# Designing an antibody against a ketosteroid isomerase-like protein

Target, a ketosteroid isomerase-like protein from Bacteroidota: MSTKELVEKYFDAIINGRFEEISMYQSPSYVRWISGEGSWPFGGFQDEQRMAQIFGIIRERFPDGLKITINSIIVEGNKAVVQIRNYAKRIDGRIYDNQIVFLITVENGLITEQKEFLDTIMVNELFCGTLT

Starting antibody Fv, with heavy and light chains each numbered sequentially: VH: DVQLQESGPSLVKPSQTLSLTCSVTGDSITSGYWSWIRKFPGNRLEYMGYVGFDGNTFYNPSLKSRISITRDTSKNQYYLDLNSVTTEDTATYYCANLRRTYWGQGTLVTVSA VL: DIVLTQSPATLSVTPGNSVSLSCRASQSVRYRFHWYQQKSHESPRLLIKYASELASGIPSRFSGSGSGTDFTLSINSVETEDFGMYFCQQQKSDFTTFGGGTKLEIK

Predicted starting complex, target first:
């Protein structure tokens, strides 16, 4: 499976919420990193507890879920850059609409590194700020 | 929450096969990577290998032809078989999932004539 | 194999003082480097992940620094519960390795 094909299948699983399939594409050494370490509560490397907190925020604040659109995929060797639009309506009517870039590394047919860069001001305000 | 528990014999004779079971509760072995790690007397840790959610394995090259890691998804268990053991295989054996930060409590296996 | 060399082998400290533990990798592991604590009769406990990030539930008196080949674990104001073994680990590939450990003991 090519790097491009793997990354396309991985993001297709993410977009459609197929969580068991998502883990199938991840290496035992998989790491997820989100930009803004020290700038907002969820910047930096992720672990099980942090990811569960993020999913909890999504369930509480964005009951209709996140709508993800792939805008671009660029592949060079075992690395990919994926640009998405991540859109959601918050329960209080505010709009989350973030342009996100992923840097993906693939080793031995599996995702080993997933770095995510986004508008940290918007995500901090809408995920971590007040609801009223 | 999630618990990994090692079980098996505490005493194995040289040249025999060391066989251990890891019982997993609170998470499914149908996802992720499930490892065996051992700690020798003198506190040296050695990574032994893993079995993945798809049944694929990785083994430490130093253990290459002696090791087998298998699973039974219907029991949510995975296993270690280490063949042709010697007294140098005396260690505390842990099952673990390093990415999810799960560790068993460990079981001491002594290899002795 | 990537060899991790920990120093010192034993470190004696009076509670309340601060210490630093060293780990050197035989080749670069970038940020794929972790610190574990293991107390007697317990399983290893993740302290620091990715060289410098505290694991969940770890007190802020622990900190990690370094990248590539040279890594340091620092403990500010050591408490009696901190005595035990400390291991470094690298995870550059499927074949992870551990350092030989540093024993932190009461002076």
């Amino acid at each position: 499976m090519s790097t491009k094909e793997l990354v396309e299948k991985y993001f297709d699983a993410i977009i459609n919420g197929r969580f068991e399939e998502i883990s199938m594409y991840q290496s035992p050494s998989y790491v997820r990193w989100i930009s803004g370490e020290g700038s907002w509560p969820f910047g930096g490397f992720q672990d099980e507890q942090r990811m569960a907190q993020i999913f909890g925020i999504i369930r509480e604040r964005f009951p209709d879920g996140l709508k993800i659109t792939i805008n671009s995929i660029i592949v060079e060797g075992n690395k990919a850059v994926v640009q998405i639009r991540n859109y959601a309506k918050r329960i209080d009517g505010r709009i989350y609409d973030n342009q996100i870039v992923f840097l993906i590394t693939v080793e031995n047919g599996l995702i080993t590194e997933q770095k995510e860069f986004l508008d940290t001001i918007m995500v901090n305000e809408l995920f971590c700020g007040t609801l009223t | 929450d999630v618990q990994l528990q090692e079980s098996g014999p505490s005493l194995v004779k040289p040249s025999q096969t060391l066989s251990l079971t890891c019982s997993v509760t609170g998470d499914s072995i149908t996802s992720g990577y499930w490892s065996w790690i051992r700690k020798f007397p003198g506190n040296r840790l050695e990574y032994m290998g893993y079995v993945g959610f798809d049944g694929n394995t990785f083994y430490n090259p130093s253990l290459k032809s002696r090791i087998s890691i298998t699973r039974d998804t219907s029991k949510n268990q995975y296993y270690l078989d280490l063949n042709s053991v010697t007294t140098e295989d005396t260690a505390t054996y842990y099952c673990a999932n390093l990415r999810r930060t799960y560790w068993g409590q460990g079981t001491l296996v002594t290899v002795s004539a | 194999d990537i060899v991790l060399t920990q120093s010192p082998a034993t470190l004696s400290v009076t509670p309340g003082n601060s210490v630093s533990l060293s780990c050197r990798a035989s080749q670069s592991v970038r940020y794929r480097f972790h610190w574990y604590q293991q107390k007697s009769h317990e399983s290893p406990r993740l302290l620091i992940k990715y060289a410098s990030e505290l694991a969940s539930g770890i007190p802020s008196r622990f900190s990690g620094s370094g990248s590539g080949t040279d890594f340091t674990l620092s403990i500010n104001s050591v408490e009696t519960e901190d005595f035990g073994m400390y291991f470094c680990q690298q995870q550059k590939s499927d074949f992870t390795t551990f350092g030989g450990g540093t024993k932190l003991e009461i002076k």

All structures and binding effects here are computed predictions that experiments would have to confirm.

## Round 1

Q: Heavy F53 rests on target M24, and light Y50 on target V31 and F45. Light E53 forms a salt bridge with target R50 but lies near the like-charged target E37. How do heavy F53L, light Y50D and light E53R change binding?

A: They erode predicted binding, so the starting design stays. No reliable pose emerges. Losing two rings from hydrophobic contacts may be costly, as may placing arginine near target R50.

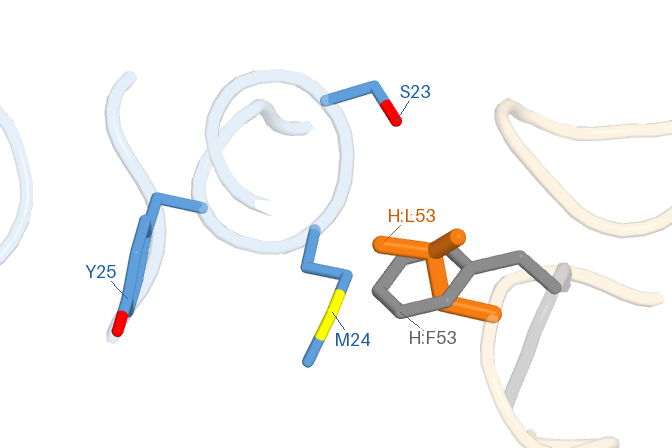
Heavy F53L laid onto the earlier pose near target S23, M24 and Y25, with the old side chain gray, the new one orange and target residues blue. Each close-up shows one of several predicted models, with close polar atoms joined by dashes; the text counts only contacts that most of the models share.

## Round 2

Q: Light Q91, in CDR-L3, sits against target S29. Does light Q91F help, hurt or make no difference?

A: It helps greatly in the prediction, giving a new best design. Phenylalanine still touches S29, so the contacts alone do not explain the gain. A flat, rigid ring may fill this space better than a flexible polar chain.

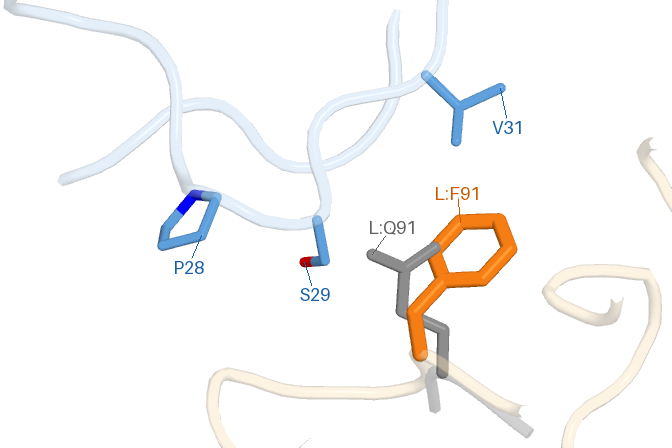
Light Q91F with target P28, S29 and V31.

## Round 3

Q: Heavy Y33 hydrogen-bonds to the backbone of target Q26 and lies against S27 and P28. Heavy R99 bonds to target Q26 and touches target Y30, while light S93 grazes target S29. Are heavy Y33F, heavy R99Y and light S93Q likely to strengthen binding?

A: No, they probably weaken it severely and are dropped. The antibody's placement becomes uncertain. Removing the Y33 hydroxyl and the R99 side chain could cost both bonds to Q26, though no swap is tested alone.

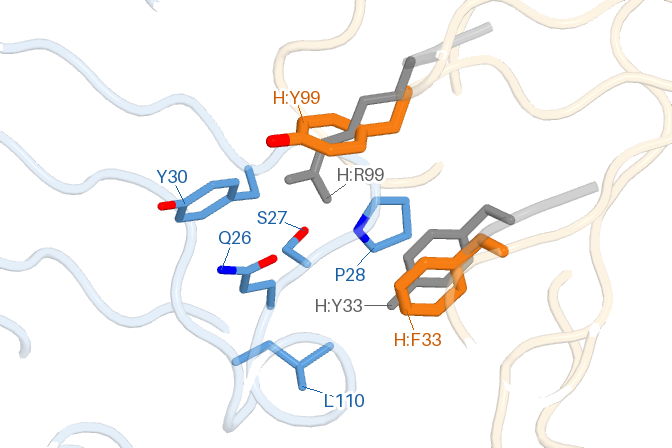
Heavy Y33F and R99Y with target Q26, S27, P28 and Y30.

## Round 4

Q: Heavy Y33 holds target Q26 through P28, and light S93 skims target S29. Light E53, near target E37, now leans on target F45 and bonds to its backbone. Do heavy Y33I, light E53V and light S93L weaken binding?

A: Yes, predicted binding falls sharply, and none is kept. The model finds no convincing pose. All three new side chains lack hydrogen-bonding groups, which may suit this partly polar surface poorly.

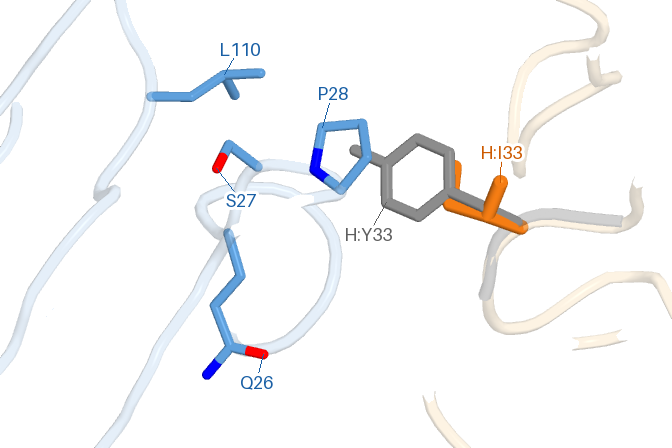
Heavy Y33I laid onto the earlier pose near target Q26, S27 and P28.

## Round 5

Q: Light E53, in CDR-L2, contacts target F45 with its charge close to target E37. After light E53Q, how well does the antibody bind?

A: Probably about as well as before, so the best design so far stands. Glutamine keeps the packing and backbone bond at F45 without the like-charge pairing. Light K49 also gains packing on target D47, and light S56 a hydrogen bond to target Q49. The charge here seems dispensable.

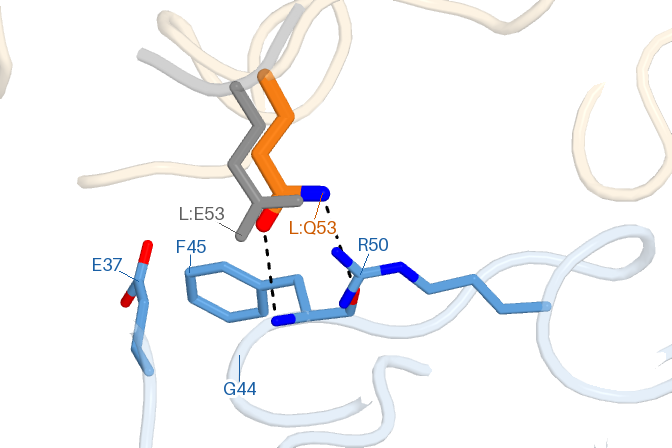
Light E53Q with target E37, G44, F45 and R50.

## Round 6

Q: Heavy R99, in CDR-H3, hydrogen-bonds to target Q26 and lies against target Y30. What does heavy R99Q do to binding?

A: It lowers predicted binding and is set aside. The shorter glutamine instead touches target P28 and bonds to its backbone, while neighboring heavy R100 loses a salt bridge with target E48. In this design, the new contacts may not repay those losses.

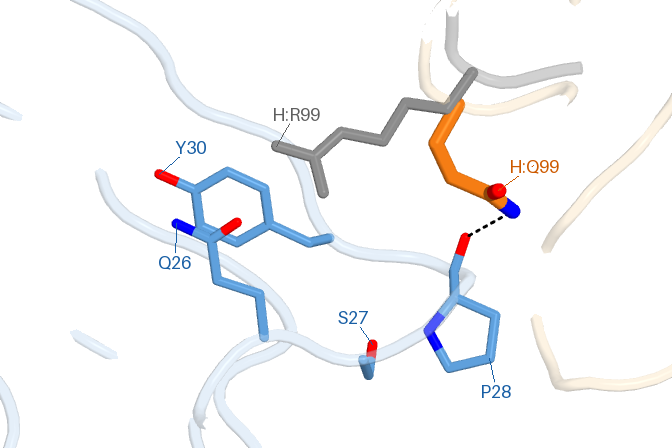
Heavy R99Q with target Q26, S27, P28 and Y30.

## Round 7

Q: Light Y31 and Y50 both cover target V31 and F45. Y31 also bonds to target E113, and Y50 to the backbone of target Q46. Light S93 brushes target S29. Are light Y31I, Y50P and S93Y helpful, harmful or neutral?

A: Very harmful, by prediction, and they are discarded. No dependable pose results. Stripping both rings from the hydrophobic patch is a plausible cause, and proline could also distort CDR-L2.

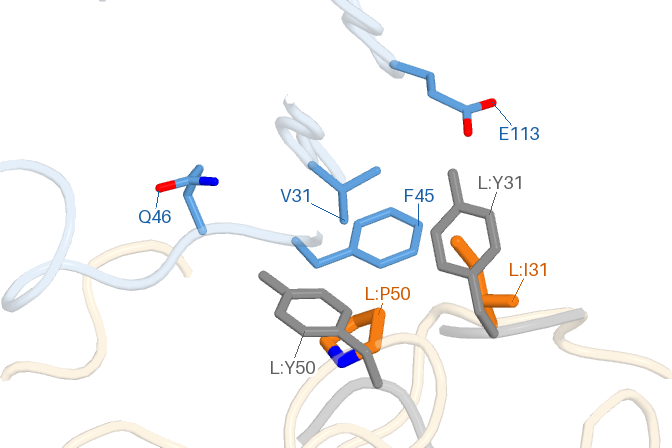
Light Y31I and Y50P with target V31, F45, Q46 and E113.

## Round 8

Q: Light R32 hydrogen-bonds to the backbone of target S29 and T112, with further bonding and packing at S29. Light D94 touches target P28. Are light R32H and D94F likely to improve binding?

A: No, they probably make it much weaker, and neither is retained. The complex has no well-defined pose. Histidine may be too short to bridge arginine's partners, though the bulk added at light 94 could also be responsible.

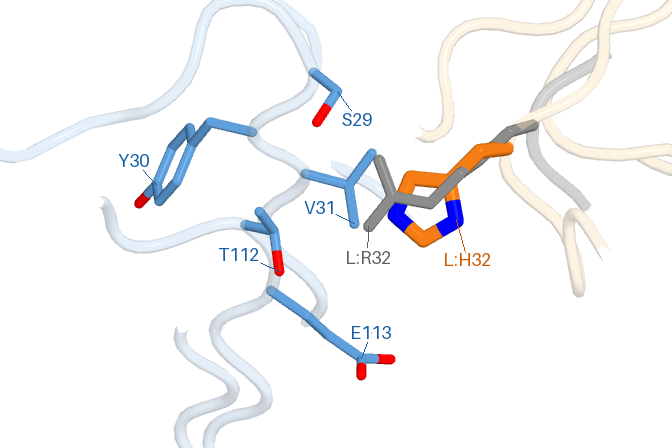
Light R32H with target S29, Y30, V31, T112 and E113.

## Round 9

Q: Light F91 rests against target S29. Does light F91L weaken binding?

A: Yes, the predicted loss is large, so phenylalanine stays. This one swap leaves the model unsure where the antibody sits. Since glutamine and leucine both fare far worse, the ring's size and shape probably matter more than hydrophobicity alone.

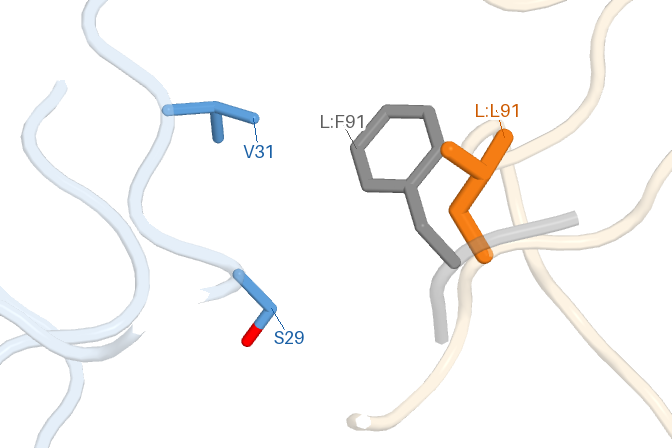
Light F91L with target S29 and V31.

## Round 10

Q: Heavy R99 contacts target Q26 and Y30, light S52 has no lasting target contact, and light E53 meets target F45 near E37. After heavy R99Q, light S52K and light E53Q, how well does the antibody bind?

A: Probably better than before, and all three carry forward. Heavy Q99 packs against target P28 and bonds to its backbone, light Q53 keeps the F45 contacts, and light K52 finds no stable partner. Alone, R99Q is predicted to hurt and E53Q to be neutral, so the gain may come from K52 or from the combination. The contacts do not settle which.

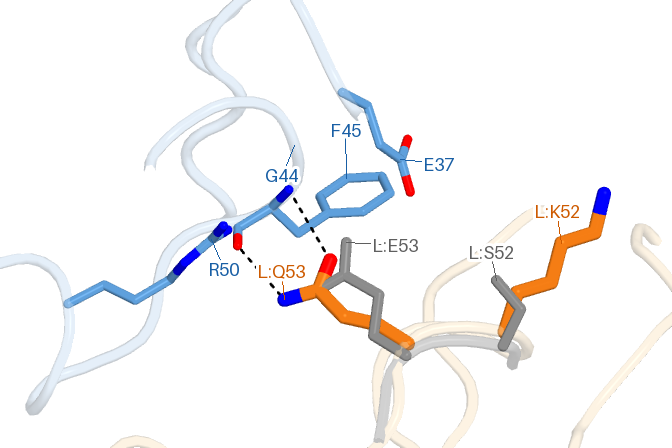
Light E53Q and S52K with target E37, G44, F45 and R50.

## Round 11

Q: Light Y31, in CDR-L1, lies on target V31 and F45 and hydrogen-bonds to target E113. How does light Y31F change binding?

A: It leaves predicted binding about as is and is not adopted. Phenylalanine keeps both packing contacts but loses the bond to E113, suggesting that the ring contributes more than the hydroxyl.

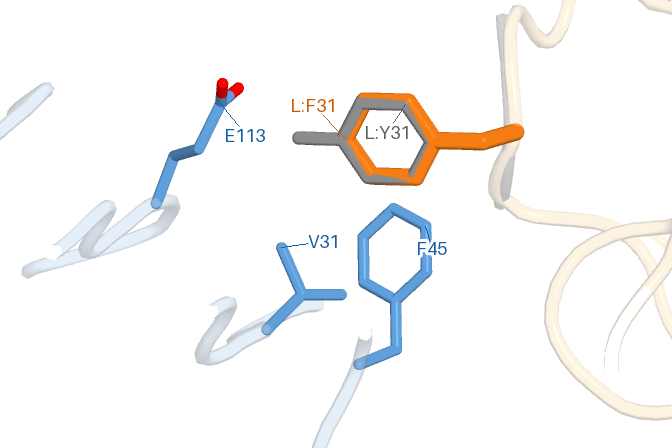
Light Y31F with target V31, F45 and E113.

## Round 12

Q: Heavy S31 only just reaches target S23. Light R30 forms a salt bridge with target E113 but sits near the positive target K115. Do heavy S31I and light R30E help, hurt or neither?

A: They help, according to the model, and join the best design so far. Heavy I31 packs against target E20, while light E30 makes no persistent contact. Added packing or relief of repulsion from K115 may outweigh the lost salt bridge, but their shares cannot be separated.

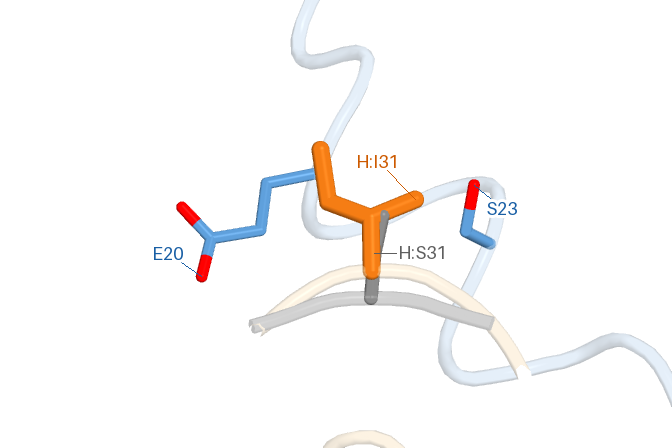
Heavy S31I with target E20 and S23.

## Round 13

Q: Heavy I31 touches target E20, heavy F58 has no regular target contact, and heavy Q99 packs and bonds at target P28. Are heavy I31K, F58L and Q99K likely to strengthen binding?

A: No, they probably weaken it and are not kept. Heavy K31 touches E20 without forming a salt bridge, and L58 remains out of contact. Heavy K99 trades P28 for a backbone bond to target Y30. The lost P28 packing may contribute, though any of the three swaps could matter.

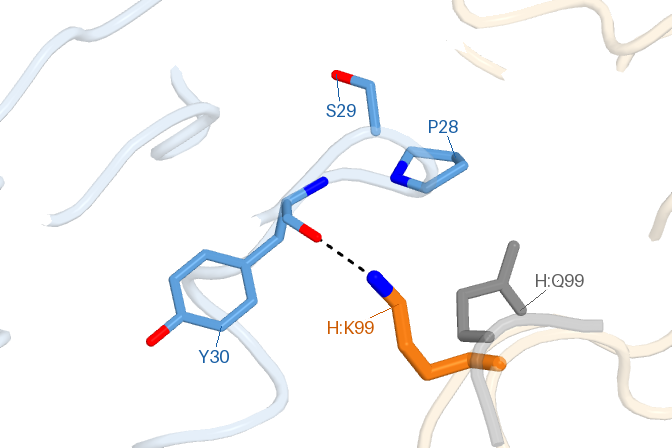
Heavy Q99K with target P28, S29 and Y30.

## Round 14

Q: Heavy Y33, in CDR-H1, bonds to the target Q26 backbone and packs against S27 and P28. Heavy R100 forms a salt bridge with target E48. Do heavy Y33W and R100Y weaken binding?

A: Yes, heavily in the prediction, so both are dropped. No trustworthy pose remains. Tryptophan may not fit tyrosine's place on the loop, and tyrosine cannot supply arginine's charge.

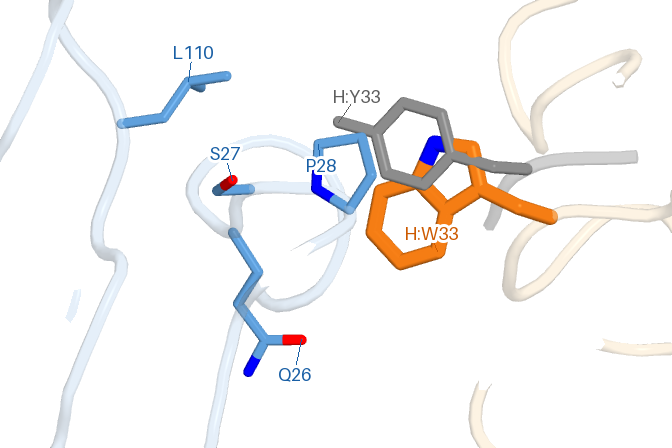
Heavy Y33W with target Q26, S27 and P28.

## Round 15

Q: Light Y31 now rests on target F45 alone. After light Y31D, how well does the antibody bind?

A: Probably far less well than before, so tyrosine stays. Aspartate still touches F45, but a small, charged side chain is presumably a poor partner for that hydrophobic ring. This fits phenylalanine being tolerated here.

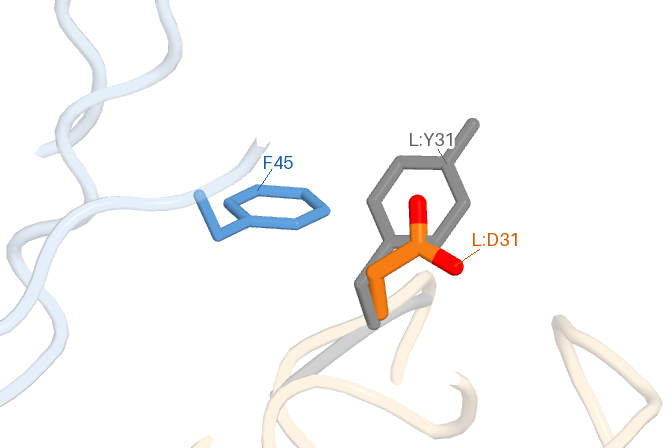
Light Y31D with target F45.

## What this target wants

The best design overall comes from round 12 and carries heavy S31I and R99Q with light R30E, S52K, E53Q and Q91F. It has a confidently modelled interface and is predicted to bind far better than the start.

Final sequence: VH: DVQLQESGPSLVKPSQTLSLTCSVTGDSITIGYWSWIRKFPGNRLEYMGYVGFDGNTFYNPSLKSRISITRDTSKNQYYLDLNSVTTEDTATYYCANLQRTYWGQGTLVTVSA VL: DIVLTQSPATLSVTPGNSVSLSCRASQSVEYRFHWYQQKSHESPRLLIKYAKQLASGIPSRFSGSGSGTDFTLSINSVETEDFGMYFCQQFKSDFTTFGGGTKLEIK

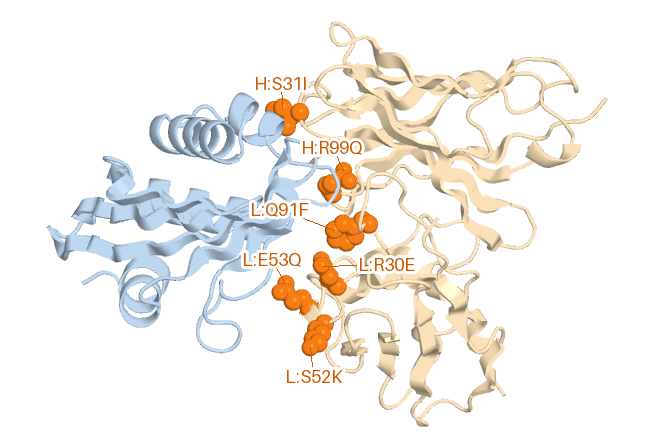
The whole final complex, with the target pale blue, the antibody pale orange and side chains that differ from the start as orange spheres.

The predictions favor aromatic rings over target S29, V31 and F45. The clearest cases are phenylalanine at light 91 and a ring at light 31, with light Y50 covering the same patch.

They also favor keeping hydrogen bonds to the target backbone, from heavy Y33 to Q26, heavy Q99 to P28, light R32 to S29 and T112, light Y50 to Q46 and light Q53 to F45. Heavy I31, Y50 and F53 pack against target E20, P28 and M24, respectively, while heavy R100 and light K49 pair with target E48 and D47. Most of these positions are never varied alone, so their individual importance is less certain.

The predictions argue against leucine or glutamine at light 91, aspartate at light 31, and heavy R99Q without its accompanying swaps. Every combination that replaces heavy Y33, light R32 or light Y50 also fares worse, so the predictions favor leaving those residues in place.